# Changing a minibinder, residue by residue

The target is a zinc ribbon domain-containing protein from Gammaproteobacteria: MERCPCCNARLRERIVCARCQADLSVLIHSAQAAEAWLSIAMDYLATGELEQSITALEFSLALNKTQLAFVFRDFMIEQQTQKILNLLAEKQVLAAKQILYAMRGLFAYSAGLQKLNTFNDYLLLNPQP

The starting binder has 63 residues: MSDRDRDRRRARRRARRRVIRLLAPLIEFIERSGLSREERRAIVRSVRPRARRVLRDAAADDQ

In silico complex, binder last:
Amino acid sequence: MERCPCCNARLRERIVCARCQADLSVLIHSAQAAEAWLSIAMDYLATGELEQSITALEFSLALNKTQLAFVFRDFMIEQQTQKILNLLAEKQVLAAKQILYAMRGLFAYSAGLQKLNTFNDYLLLNPQP
Amino acid sequence: MSDRDRDRRRARRRARRRVIRLLAPLIEFIERSGLSREERRAIVRSVRPRARRVLRDAAADDQ
């Protein structure tokens, strides 16, 4: 943050604006906390903790909406969609459902995941030989 | 060096390797996204310091 959001004066590394005396500590801490939560979300995804990764991403976005966080969300959707398709190709319908359940918080952002979930539920109700 | 110190070093190496495996596919995803060239550059610029630090630390741990 290089300029005061209240008066547009240069901050010059201050957390209190020299012109309007606005205390920016909450905004600066929210942006720093959001970056930390996004890092945590990436770590969780890297270790396969999918639901925890999504929760950490949601915390990050609640604190500060960044384009990197949105791109990371879309990356998770694509990566997990491919895993679900691979599992379904191997007839692993229950394993695919476990991923779909963990991804449920992101269904609003992916028509593909919604369609896969509907198809997977159909397969669960109509077991194939 | 204590057993605890060796365990912490091994755990850090494993975590760094896992994060490196995530960063390469993420950067590739950013490159082929529907974003403009300037948007992609801005996102890569925000990720690059983390990627450089992780790669540097992983190379040191492999020795």

The site lies on the target's helices, where nonpolar M42, L45, A46, L68, V71, F72 and F75 are flanked by polar S39 and Q67 and acidic D43, D74 and E78. The binder's first helix presents R18, L22, P25, L26, F29, I30 and R32, and its second presents I43 and R50.

All structures and binding outcomes here are computer predictions, not measurements. Each mutant is made from the best design so far, the reference, and compared with it.

## 1. L22T and L26Y

How do L22T and L26Y together change binding? They are predicted to erode it. In the reference, binder L22 rests against target M42, L45 and A46, and binder L26 against target F75. The mutant cannot be placed reliably. Both changes bring hydroxyl groups to a greasy surface, but we cannot separate their effects.

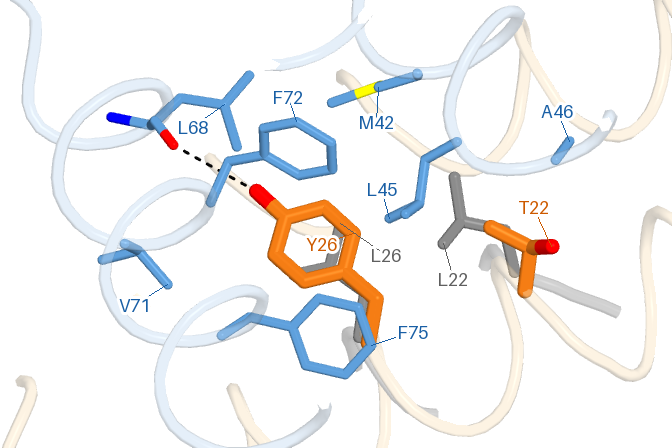
L22T and L26Y near target M42, L45, A46 and F75, with old side chains gray, new ones orange and target residues blue. In every panel, a dashed line is a polar contact in that particular model; some don't hold up in repeat predictions, and the text doesn't count them.

## 2. F29W

What is the predicted consequence of F29W? Decline. Binder F29 lies across target V71, D74, F75 and E78, while tryptophan leaves the binding arrangement uncertain. Its larger ring system may not fit there.

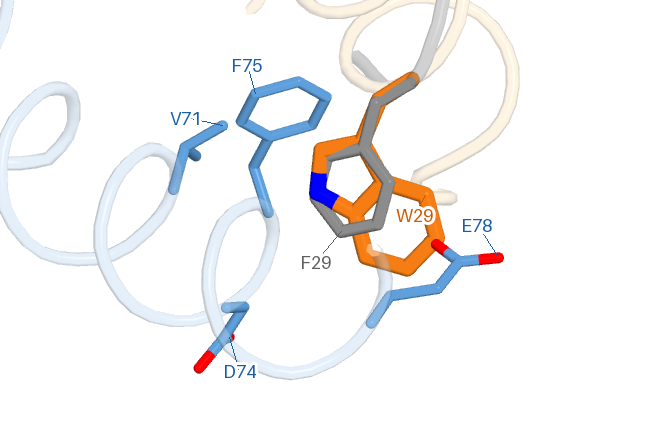
F29W with target V71, D74, F75 and E78.

## 3. L26N

What does L26N do to binding strength? Predicted strength falls sharply. Binder L26 touches target F75, and with asparagine no dependable complex emerges. A small polar amide is probably a poor partner for that aromatic surface.

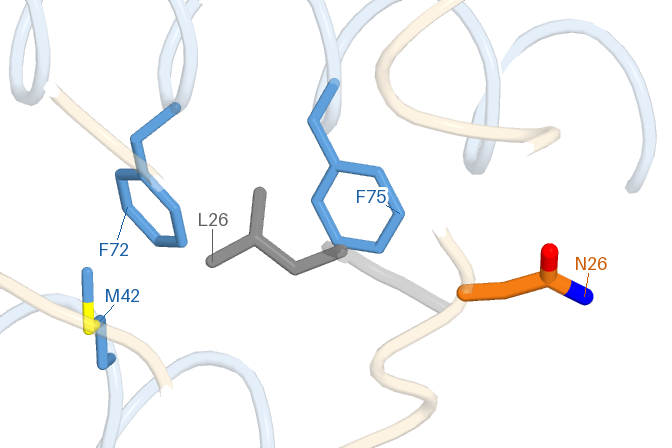
L26N, laid onto the earlier design's pose, with target M42, F72 and F75.

## 4. F29W and E39L

How does binding respond to F29W paired with E39L? It is expected to weaken. Binder E39 only grazes target Q67 in the reference, and the mutant again has no reliable placement. Leucine does not rescue the tryptophan, and its own effect remains unknown.

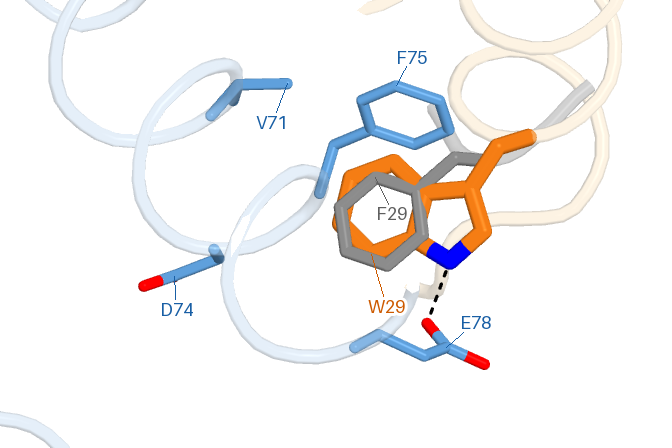
F29W with target V71, D74, F75 and E78.

## 5. S46Q

Which word sums up the predicted effect of S46Q? Improvement. Serine on the binder's second helix hardly reaches target L68, whereas glutamine rests against it. The longer side chain plausibly closes a gap. S46Q joins the reference.

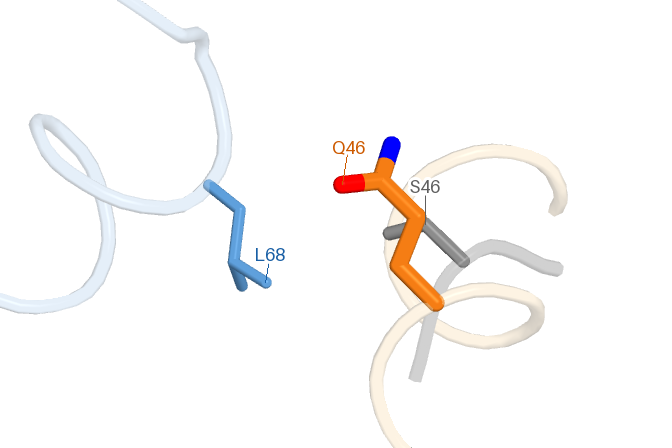
S46Q beside target L68.

## 6. F29M

What is the impact of F29M on binding strength? The computed strength drops steeply. With binder F29's ring gone from target V71, D74, F75 and E78, the pose becomes doubtful. Methionine is hydrophobic too, so the ring's flat, rigid shape may be what matters.

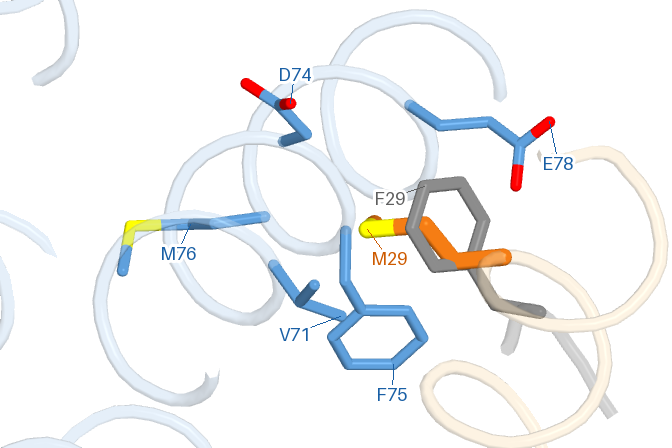
F29M, laid onto the earlier design's pose, with target V71, D74, F75 and E78.

## 7. L26F and I43L

How do L26F and I43L alter binding? They are predicted to boost it greatly. Where binder L26 met target F75, phenylalanine also reaches M42, L68, V71 and F72, apparently filling a hydrophobic pocket. Binder L43 keeps isoleucine's contacts with target Q67 and L68 and adds V71, from which binder I30 eases away. The credit belongs to the pair, and both enter the reference.

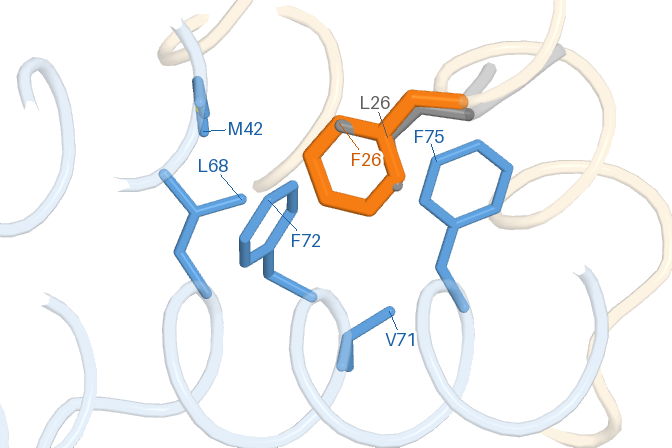
L26F among target M42, L68, V71, F72 and F75.

## 8. L43A

What is expected from L43A? Decline. Binder L43 covers target Q67, L68 and V71, but alanine only brushes L68. A methyl group seems too short to span this patch.

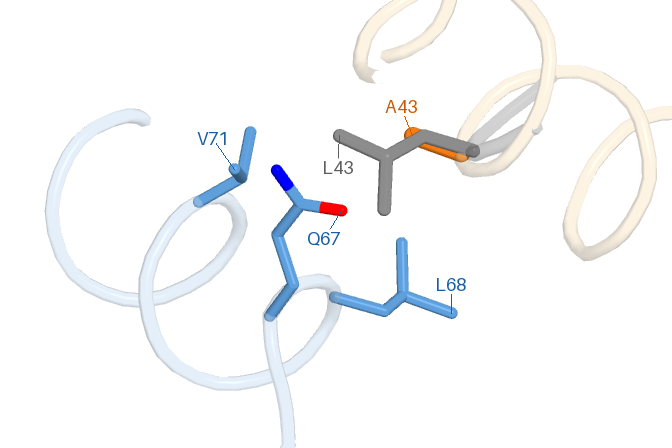
L43A with target Q67, L68 and V71.

## 9. F26W

How does F26W affect binding strength? Predicted strength decreases greatly. Tryptophan retains phenylalanine's contacts with target M42, L68, F72 and F75 but loses V71, while binder L35 newly meets target Q67. The bulkier ring may sit awkwardly and shift the helices.

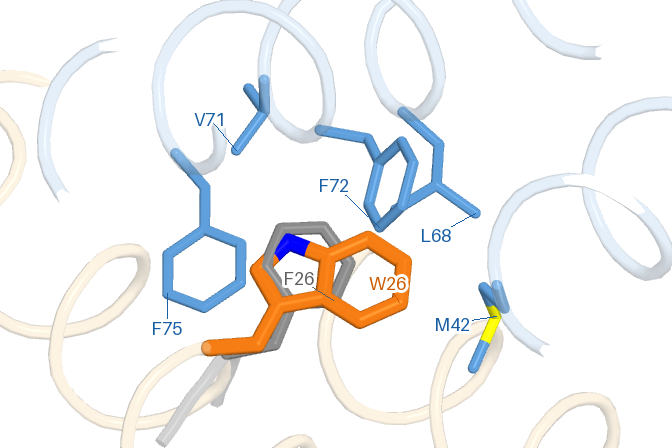
F26W among target M42, L68, V71, F72 and F75.

## 10. F26A and R32F

What do F26A and R32F do to binding? They erode it severely in the prediction, which offers no trustworthy pose. One removes the binder's ring from the pocket, and the other removes the charge that pairs with target E78. Emptying the pocket is a likely cause, though the pair cannot prove it.

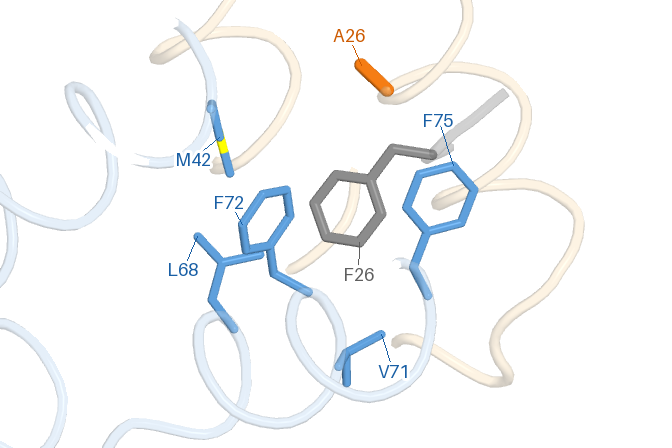
F26A with target M42, L68, V71, F72 and F75.

## 11. F29M and R53S

Can a word capture the predicted result of F29M with R53S? Decline, and a large one. Methionine keeps target V71, D74 and F75 but misses E78, and binder R50 leaves target M42. Neither arginine nor serine at binder position 53 holds a lasting contact. Since F29M alone fared badly earlier, it is the likelier cause.

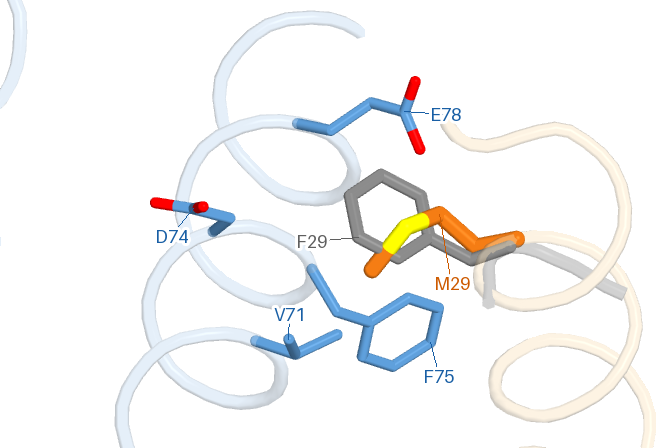
F29M with target V71, D74, F75 and E78.

## 12. I30V

What happens to binding strength with I30V? The modelled strength falls sharply. Both side chains merely skim target V71, so the contacts do not explain it. Perhaps the lost carbon helps brace the binder's own helices.

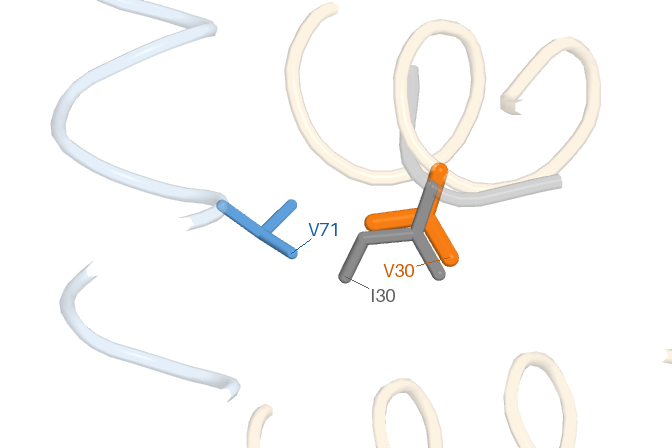
I30V near target V71.

## 13. L43K

How does L43K change binding? It is predicted to weaken it greatly. Binder L43 sits against target Q67, L68 and V71, and lysine leaves no convincing complex. Burying a charge beside those nonpolar residues is probably costly.

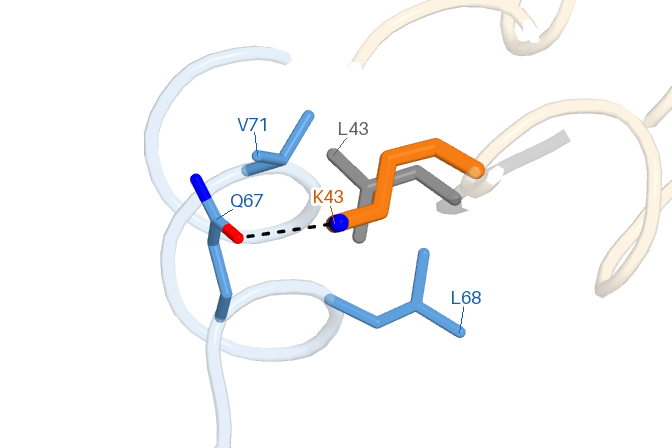
L43K with target Q67, L68 and V71.

## 14. R32Q

What is the predicted consequence of R32Q? None, or nearly so. Binder R32 forms a salt bridge with target E78, while glutamine makes no persistent contact. The bridge seems dispensable, perhaps because water competes for both charges. The reference keeps R32.

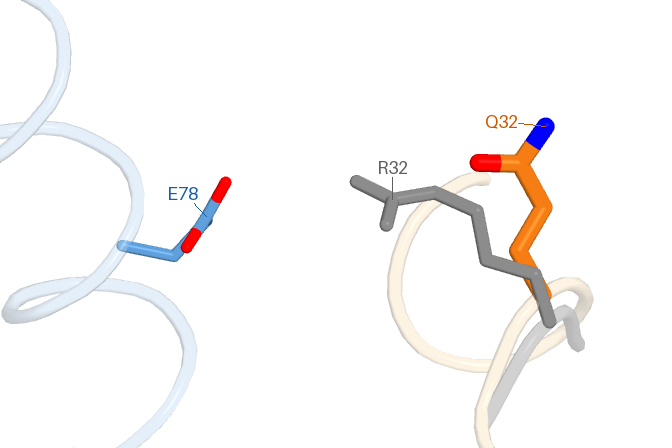
R32Q near target E78.

## 15. P49A

What is the impact of P49A on binding strength? Predicted strength increases. Neither residue steadily touches the target, and neighboring binder R50 loses contact with target M42, so the contacts offer no explanation. Proline lacks the backbone NH that helices use for hydrogen bonding, and alanine may steady the second helix. P49A is carried forward.

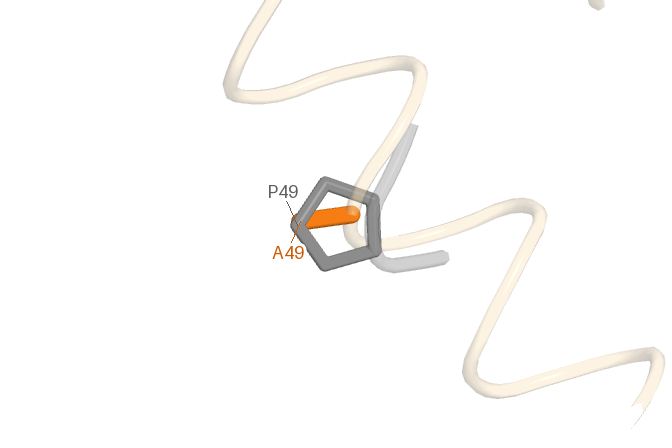
P49A, with no target residue close enough to be drawn.

## 16. F26K and R50T

How does binding respond to F26K and R50T? It is expected to erode badly, and the binder sits differently. Of the target's pocket, binder K26 retains only L68, and it hydrogen-bonds to Q67. Binder R50 had hydrogen bonds to target S39 and a salt bridge with D43, whereas threonine lands on Q67 and V71. Losing both anchors plausibly lets the binder slide.

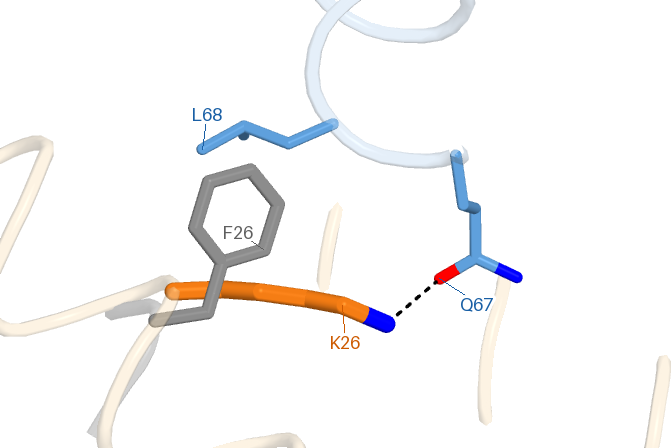
F26K with target Q67 and L68, the old binder laid onto the new pose.

## 17. R50F

Which word describes the predicted effect of R50F? Decline. Phenylalanine lies against target S39 and M42, but cannot reproduce arginine's hydrogen bonds to S39 or its salt bridge with D43. This polar edge appears to prefer a polar, positive partner.

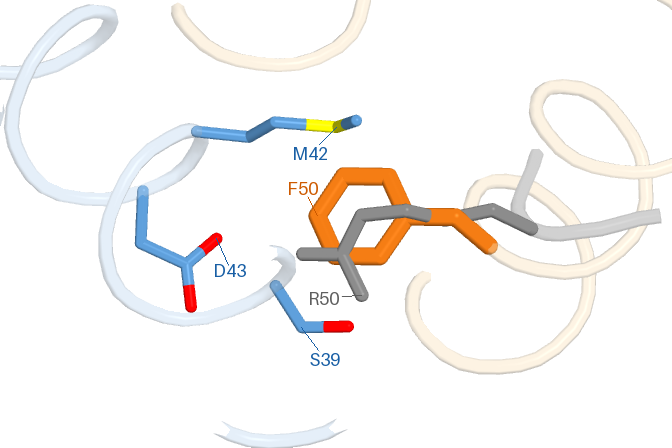
R50F with target S39, M42 and D43.

## 18. L22F

What does L22F do to binding strength? The computed strength decreases. The ring keeps leucine's contacts with target M42, L45, A46 and F75 and adds F72, but binder V19 parts from target D43. The extra bulk may prop the helix away from the surface.

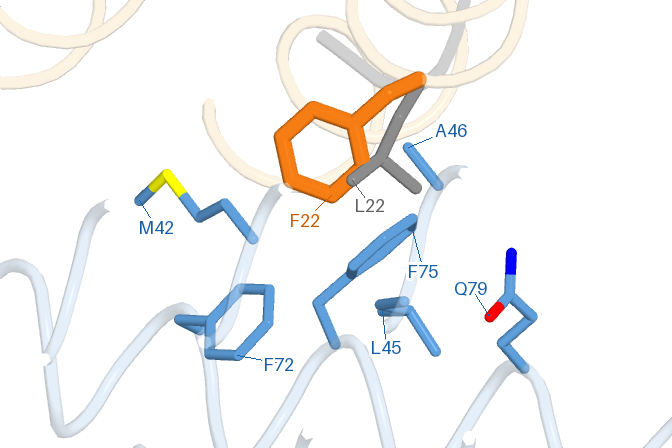
L22F with target M42, L45, A46, F72 and F75.

## 19. P25D

How does P25D change binding? It is predicted to boost it. Both residues touch target F75, while binder R18 loses target T47 and binder R50 loses its hydrogen bonds to target S39. These contacts do not account for the gain. Removing proline may relax the first helix, or aspartate may temper the binder's heavy positive charge. P25D joins the reference.

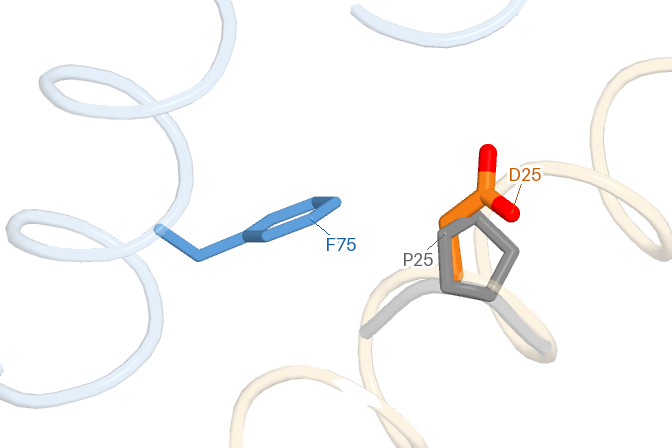
P25D beside target F75.

## What this target wants

The best design combines P25D, L26F, I43L, S46Q and P49A. It is predicted to bind far better than the start, with a confidently modelled interface.

Its sequence is: MSDRDRDRRRARRRARRRVIRLLADFIEFIERSGLSREERRALVRQVRARARRVLRDAAADDQ

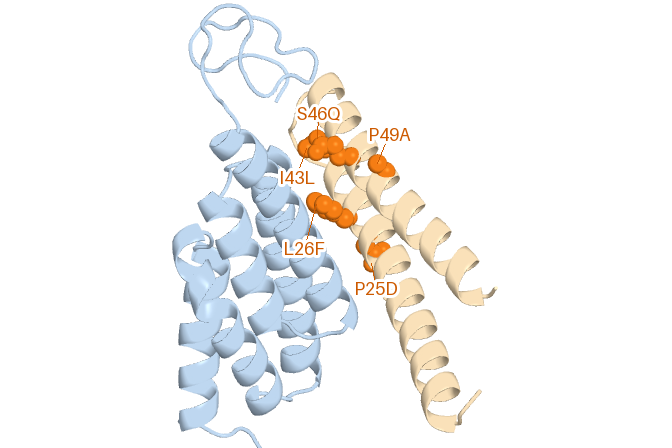
The final complex, with the target pale blue, the binder pale orange and side chains that differ from the start as orange spheres.

The predictions favor a closely fitted hydrophobic center. Binder F26 occupies the pocket of target M42, L68, V71, F72 and F75, and binder F29 lies over target V71, D74, F75 and E78. Tryptophan is disfavored at both positions, as are asparagine at 26 and methionine at 29.

Around that center, they favor medium-sized nonpolar side chains on the binder: leucine over phenylalanine at 22, leucine over alanine or lysine at 43, and isoleucine over valine at 30. At the edges, they favor binder Q46 reaching target L68 and binder R50 pairing with target D43, while binder R32's salt bridge appears optional. They also favor aspartate at 25 and alanine at 49 over the binder's helical prolines.

What the predictions discourage is charged or small polar groups in the greasy center, shortened side chains where the fit is close, and bulk added merely to touch more of the target.